Scientist: How does an antibody grip a surface that mixes charges with exposed hydrophobic side chains? That is the problem posed by this site on the phage antirepressor N-terminal domain-containing protein from Escherichia coli.

The target: MNSIAILEAVNTSYVPFNGQQIITAMAAGVAYVAMKPIVENLGMSWSTQQTKLMKQISKFNCVHMNMVAADGKLRKLLCLPLEKLSGWLFSINPEKVRA

The starting antibody Fv: VH: EVQLQESGPSLVKPSQTLSLTCSVTGDSISNDEWSWIRKFPGNKLEYMGYISYSGSTYYHPSLKSRISITRDTSKNQYYLQLNSVTTEDTATYYCASEWVPVWGAGTTVTVSS VL: DIVLTQSPATLSVTPGDSVSLSCRASQSVYIDLHWYQQKSHESPRLLIKYASFRESGIPSRFSGSGSGTDFTLSINSVETEDFGMYFCQQVDEQPETFGGGTKLEIK

Predicted starting complex, target first:
């Protein structure tokens, strides 16, 4: 199991998208997106997708950040660089997408 | 490879401040976030809070008025202060890395007259 | 706060038995749950992180399963060094919380 890098979020933004809040942040000069809102917006299971992402940390350059989530609670969020998001979208099974 | 060692007094009088040190070896404290956790008599565990690698802190709401977590990166140490202690603060105190996690062996602090 | 309920409180077994320890959360914690072993006078030892990921150096007889609210730590063929306390920790939201523990003891 590869260890996941932990980064300090800067300039956290909450972006409305399809009635949900997408969470973005800068860390170490790179733009990141929290994956839980993305996965849930697509109608997919976060537990399942979190497990898959944690097996593919180096492929998607996954990191962890402590951030205030859309529900106002401090959480450890699993994030991808924004530039890797499209590659992740192509990698998921279309049959599991509901949104 | 990361090792944590708690140190401080084993006996503190009520109304005083409990001060503990966590010494970290095998990694820089700038590479993780660092927490304090305590185990009460009766084996209940309470997460007290953490300090991030940038120095930002989170504190358990029930402790927020009395707790302070600080660090000294040059000594590779971080610290717990708990003000105005009572006998209900008697516990074994652990330091731990937040993200691995790895725990110290704990230090028992008794609050008594 | 998220309450973690571990059962049973005590489990008495003979070495060689296979066992399952339960941790149930009061709300979904997804896979954000860790399992620890703690023996008397020792630091807690991380066994399983994020429900199912065995920590490096942990014997393969330990495994974790579950997601959401129901989690299981399994020990296949208990060995004498496995006796001690086992507890779960949720790391989904602050404040992080712990289960009450299960004592694994020799019959």

Colleague: It has to pair charges while covering the greasy patches. All structures and binding outcomes here are computed, not measured. Numbering runs sequentially along each chain.

Scientist: One trial swaps heavy serine 52 to glycine and light aspartate 32 to tyrosine. The serine grazes target Glu8, and the aspartate hydrogen-bonds to target Gln50. Is predicted binding tighter or looser?

Colleague: Far looser, with no reliable pose. Tyrosine may be too bulky beside Gln50. The starting design remains our template, the best so far.

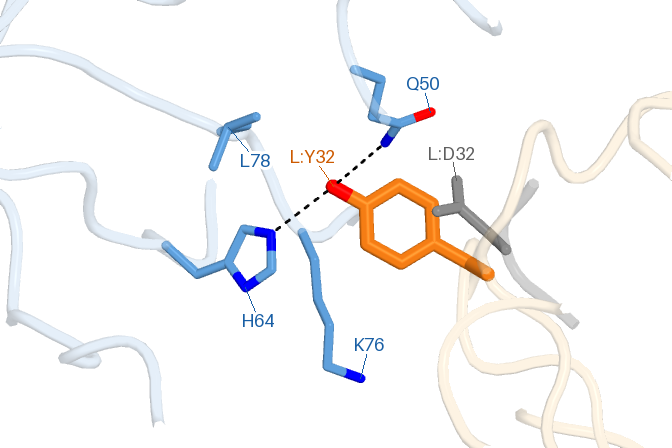
Light aspartate 32 to tyrosine near target Gln50, His64 and Lys76, with the old side chain gray, the new orange and the target blue. In every panel, a dashed line is a polar contact in that particular model; a bond that most other predictions lack is treated as absent in the text.

Scientist: Heavy Tyr53 rests against target Ile6 and Glu8, and light Ile31 against target Ser47, Gln50 and Thr51. Are heavy tyrosine 53 to isoleucine and light isoleucine 31 to glutamine worth pursuing?

Colleague: Not for binding; the prediction is about unchanged, so the template stays. Heavy Ile53 touches Ile6 and Leu7 and bonds to Glu8 through backbone. Light Gln31 keeps Ser47 and hydrogen-bonds to Thr51. Gains and losses may cancel.

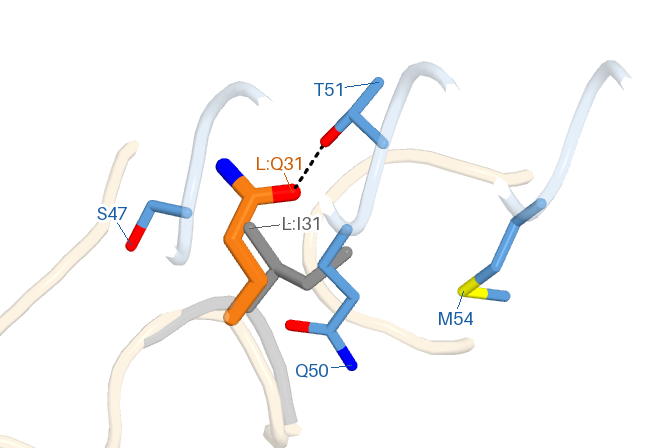
Light isoleucine 31 to glutamine near target Ser47, Gln50 and Thr51.

Scientist: From those same Ile6, Glu8 and Gln50 contacts, would heavy tyrosine 53 to arginine and light aspartate 32 to arginine be expected to raise or lower binding?

Colleague: Lower it sharply, most likely. No credible pose emerges. Long, charged side chains may suit neither the Ile6 patch nor the space beside Gln50.

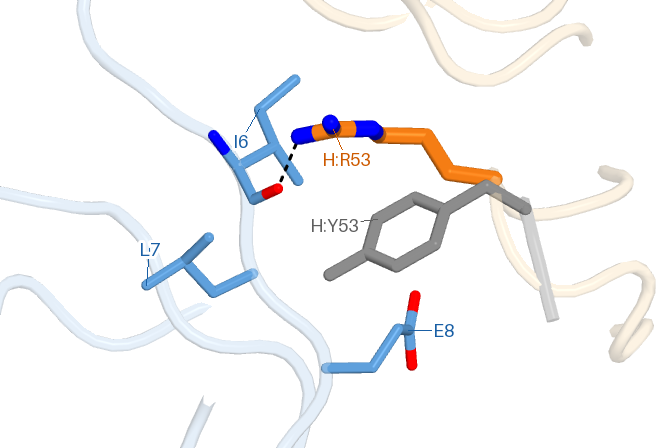
Heavy tyrosine 53 to arginine near target Ile6, Leu7 and Glu8.

Scientist: Take heavy serine 52 to glycine again, with light phenylalanine 53 to tyrosine. That phenylalanine lies against target Met1, Thr51, Met54 and Lys55. Does this make a better binder?

Colleague: No, a worse one, as modelled. Gly52 still grazes Glu8. The tyrosine bonds to Thr51's backbone but loses the packing, probably a poor trade among methionines.

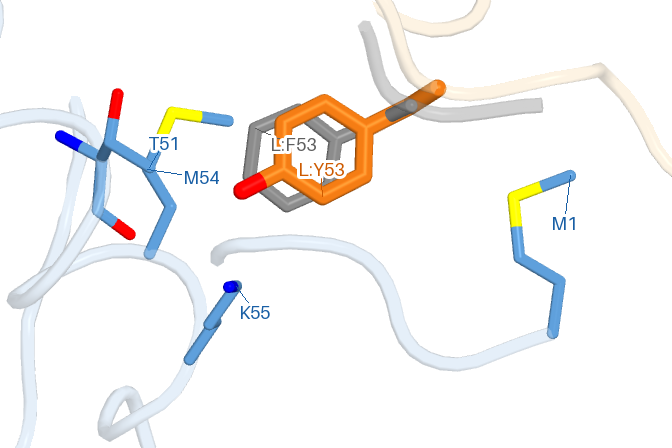
Light phenylalanine 53 to tyrosine near target Met1, Thr51, Met54 and Lys55.

Scientist: Heavy Tyr50 hydrogen-bonds to target Asn66 and touches Leu74. Light Tyr30 hydrogen-bonds to target Lys36 and leans on it and Trp46. Is the binder improved by heavy tyrosine 50 to alanine and light tyrosine 30 to phenylalanine?

Colleague: It appears not; predicted binding worsens greatly, with no dependable pose. Both hydroxyls disappear, along with one ring, and any of these losses could matter.

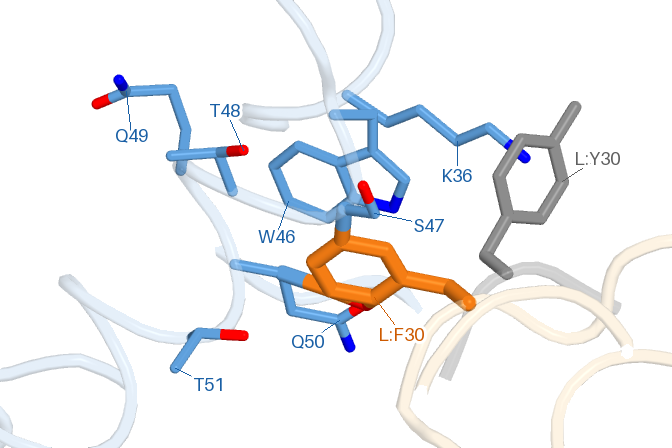
Light tyrosine 30 to phenylalanine near target Lys36 and Trp46.

Scientist: Next come light aspartate 32 to asparagine, at the Gln50 bond, and light glutamine 94 to leucine. That glutamine touches target Leu74 and pairs with it backbone to backbone. Do these render the binder less effective?

Colleague: No, more effective in the prediction, and this becomes the template. Both bonds survive, light Leu94 adds packing on target Lys76, and heavy Ser52 and Ser56 now bond to Glu8. Leucine plausibly suits its hydrophobic neighbor, though either swap could be responsible.

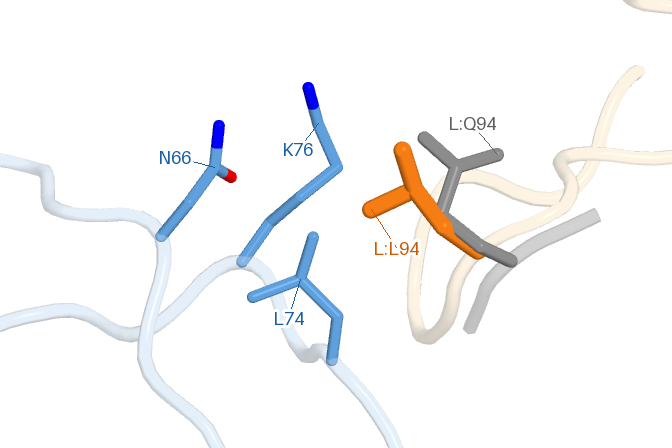
Light glutamine 94 to leucine near target Asn66, Leu74 and Lys76.

Scientist: Now light tyrosine 30 to tryptophan, at Lys36 and Trp46, with light leucine 94 to glutamine, at Leu74 and Lys76. Tighter or looser?

Colleague: Much looser, by prediction, with no settled pose. Glutamine was tolerated originally, so I suspect the larger, hydroxyl-free tryptophan.

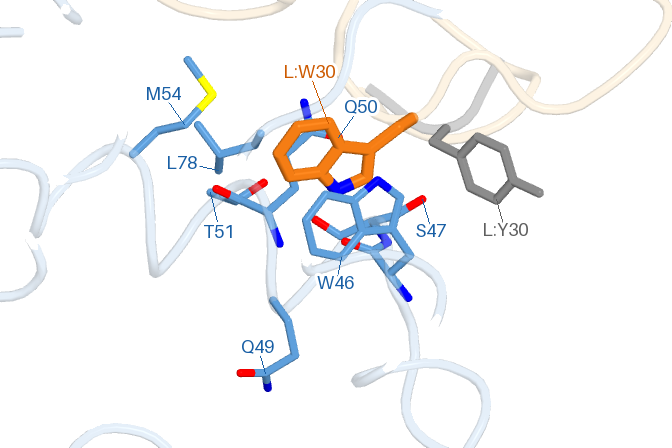
Light tyrosine 30 to tryptophan, laid onto the template's pose, near target Trp46, Ser47 and Gln50.

Scientist: Heavy Tyr58 contacts target Leu74, while light Tyr50 covers target Met1, Met54 and His64. Are heavy tyrosine 58 to histidine and light tyrosine 50 to asparagine worth pursuing?

Colleague: No, the variant is predicted to bind worse. Histidine keeps Leu74, but asparagine reaches only Met54, probably leaving hydrophobic surface uncovered.

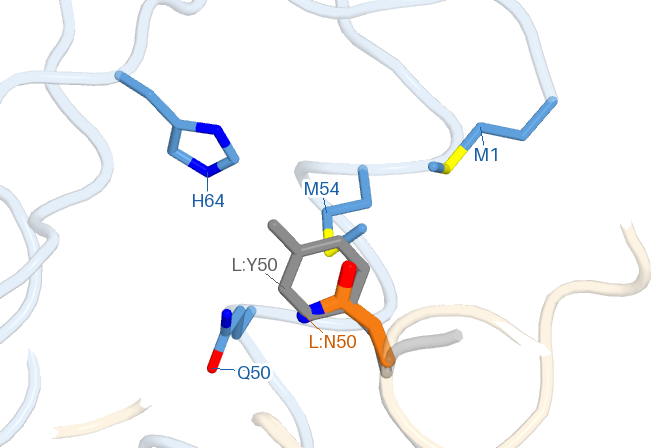
Light tyrosine 50 to asparagine near target Met1, Met54 and His64.

Scientist: Heavy Glu98 forms a salt bridge with target Lys76, which light Leu94 touches along with Leu74. Would heavy glutamate 98 to asparagine and light leucine 94 to histidine raise or lower binding?

Colleague: Lower it greatly, the prediction suggests, and the pose is uncertain. Asparagine cannot supply the charge, which may be the cost.

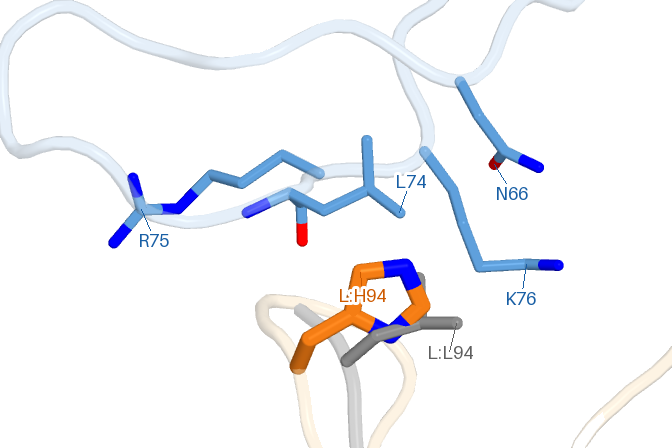
Light leucine 94 to histidine, laid onto the template's pose, near target Asn66, Leu74 and Lys76.

Scientist: Consider heavy tyrosine 50 to asparagine, at target Asn66 and Leu74, with light isoleucine 31 to glycine, at Ser47, Gln50 and Thr51. Is that a better binder?

Colleague: No, a far worse one as computed, without a convincing pose. Both side chains shrink, presumably leaving gaps.

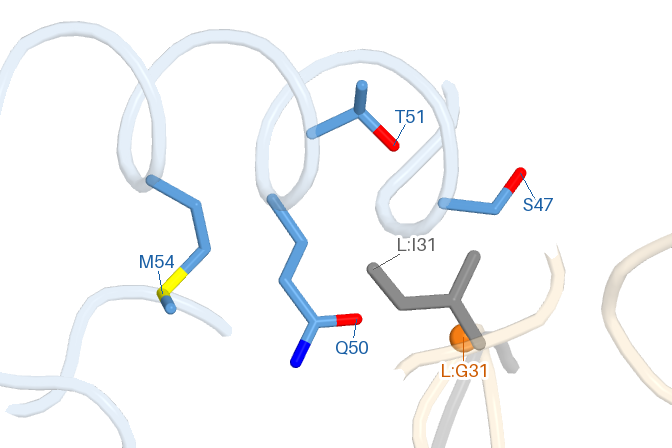
Light isoleucine 31 to glycine near target Ser47, Gln50 and Thr51.

Scientist: Heavy Ser54 hydrogen-bonds to target Glu8. Is the binder improved by heavy serine 54 to aspartate, with light isoleucine 31 to valine on that same helical patch?

Colleague: It appears not; modelled binding falls steeply and no pose is trustworthy. Aspartate likely repels Glu8, though the shorter valine may contribute.

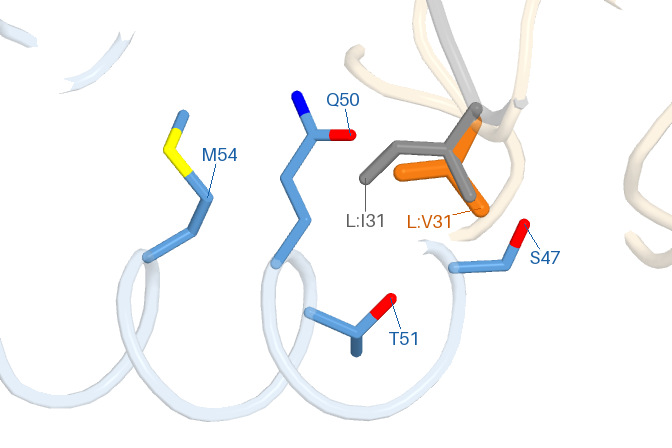
Light isoleucine 31 to valine near target Ser47, Gln50 and Thr51.

Scientist: Light Asn32 bonds to target Gln50, and light Val91 touches target Lys76. Do light asparagine 32 to glutamine and light valine 91 to tyrosine render the binder less effective?

Colleague: Yes, predicted to be much less effective, with no clear pose. Both grow, so crowding is plausible.

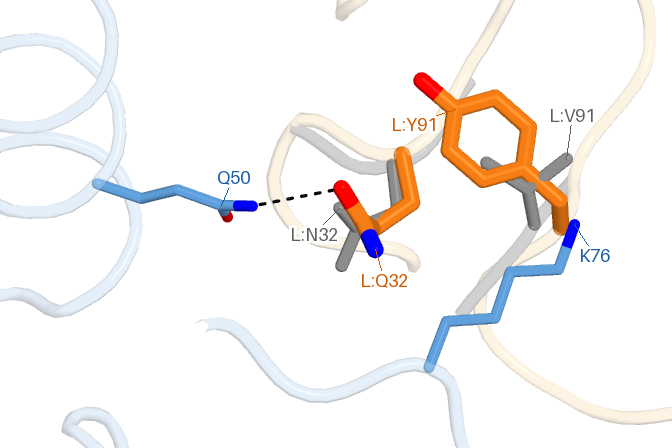
Light asparagine 32 to glutamine and light valine 91 to tyrosine near target Gln50 and Lys76.

Scientist: Heavy Trp99 sits against target Ile6, His64, Met65 and Lys76, and light Glu96 forms a salt bridge with that lysine. Tighter or looser after heavy tryptophan 99 to arginine and light glutamate 96 to arginine?

Colleague: Far looser is the prediction, with no firm pose. Two new positive charges probably repel Lys76.

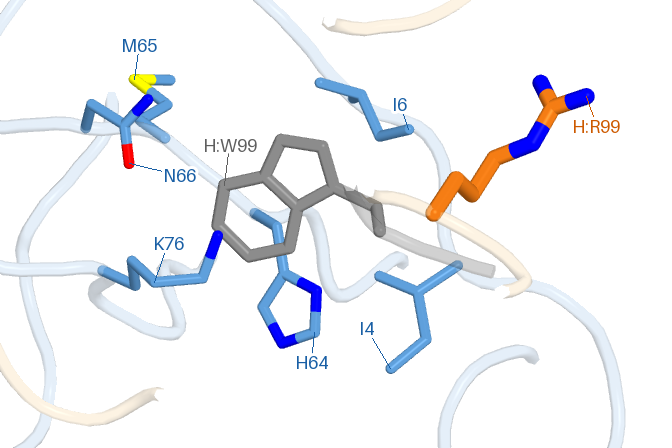
Heavy tryptophan 99 to arginine, laid onto the template's pose, near target Ile6, His64 and Lys76.

Scientist: Is heavy tryptophan 99 to arginine worth pursuing with light leucine 94 to glutamine instead? Both old residues touch Lys76.

Colleague: No, it is predicted to bind far worse, again without a reliable pose. Light Glu96 is intact here, so suspicion falls on the arginine near Lys76.

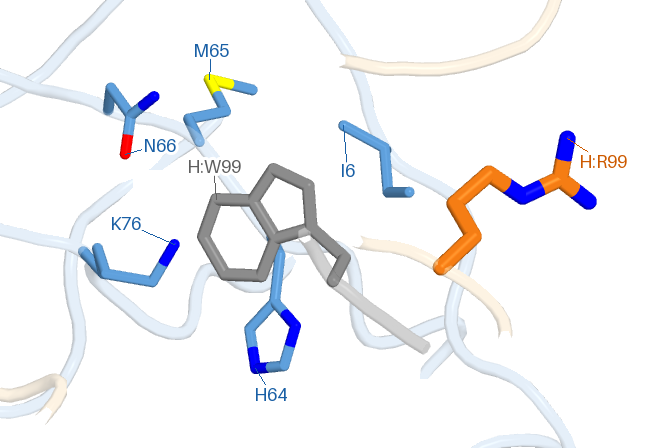
Heavy tryptophan 99 to arginine, laid onto the template's pose, near target His64, Met65 and Lys76.

Scientist: Would heavy tyrosine 50 to leucine, at Asn66 and Leu74, and light tyrosine 30 to aspartate, at Lys36 and Trp46, be expected to raise or lower binding?

Colleague: Lower it, most likely. The aspartate forms a salt bridge with Lys36 and still touches Trp46, but the pose shifts. The leucine meets target Leu7 instead, and several bonds to Glu8 vanish. The new charge pair apparently cannot compensate.

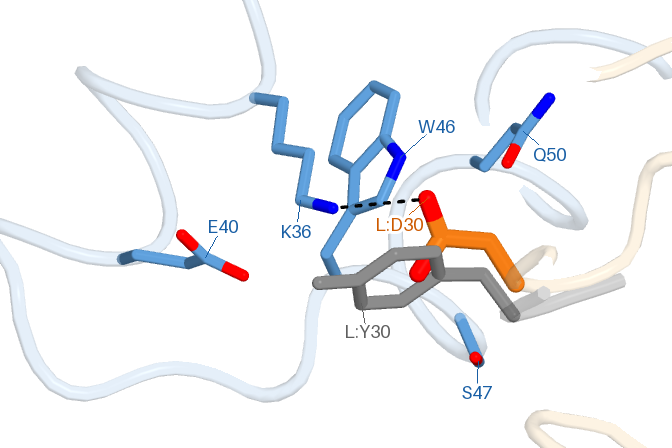
Light tyrosine 30 to aspartate near target Lys36, Glu40 and Trp46.

Scientist: Take heavy serine 54 to arginine, at the Glu8 bond, with heavy tryptophan 99 to threonine, at Ile6, His64, Met65 and Lys76. Does that make a better binder?

Colleague: Yes, a far better one in the prediction, and it becomes the template. Arg54 lies against Glu8 and forms a salt bridge, while Thr99 only brushes target Ser3, Ile4 and Ile6. Charge pairing is a likely reason, though neither swap is isolated. The contacts don't explain why losing tryptophan's packing is tolerated.

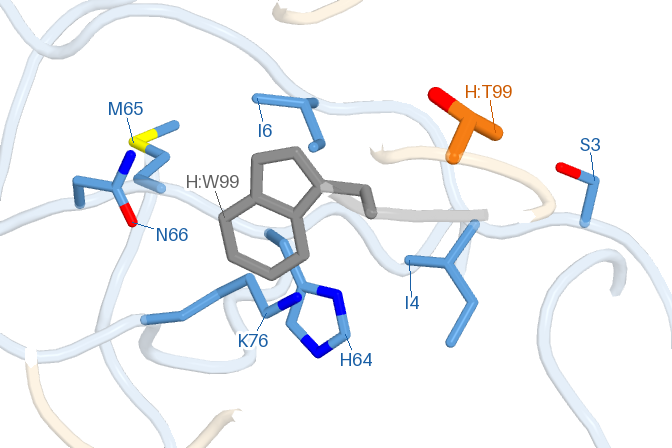
Heavy tryptophan 99 to threonine near target Ser3, Ile4, Ile6 and Lys76.

Scientist: Which design is best overall?

Colleague: That one, predicted to bind far better than the start. It carries light Asn32 and Leu94 with heavy Arg54 and Thr99.

Its sequence: VH: EVQLQESGPSLVKPSQTLSLTCSVTGDSISNDEWSWIRKFPGNKLEYMGYISYRGSTYYHPSLKSRISITRDTSKNQYYLQLNSVTTEDTATYYCASETVPVWGAGTTVTVSS VL: DIVLTQSPATLSVTPGDSVSLSCRASQSVYINLHWYQQKSHESPRLLIKYASFRESGIPSRFSGSGSGTDFTLSINSVETEDFGMYFCQQVDELPETFGGGTKLEIK

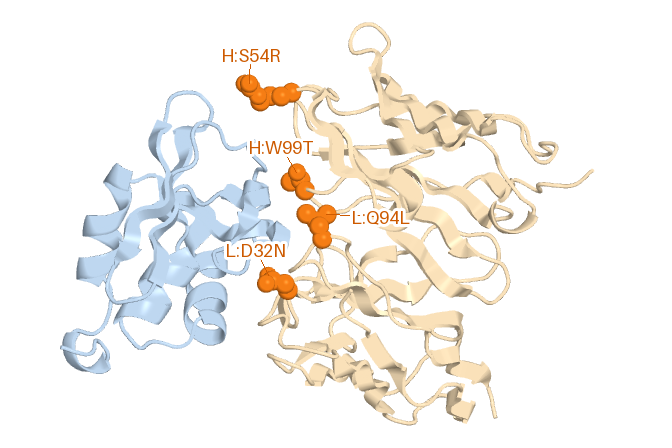
The final complex, target pale blue and binder pale orange, with side chains that differ from the start as orange spheres.

Scientist: So what does this target want?

Colleague: Every swap comes paired, so these are inferences. The predictions favor matched charges: heavy Arg54 and neighboring serines at target Glu8, heavy Glu98 at target Lys76, and light Asp92 and Glu93 at target Arg75 and Lys73.

They favor tyrosines that both pack and hydrogen-bond, heavy Tyr50 at target Asn66 and light Tyr30 at target Lys36. Light Tyr50 and Phe53 cover the target's methionines, light Leu94 meets target Leu74, and light Ile31 and the compact, polar Asn32 fit against target Gln50. Heavy position 99 can be small and neutral.

They disfavor an acid facing Glu8, arginine near Lys76, longer side chains at light position 32, and shrinking light Ile31 or those tyrosines.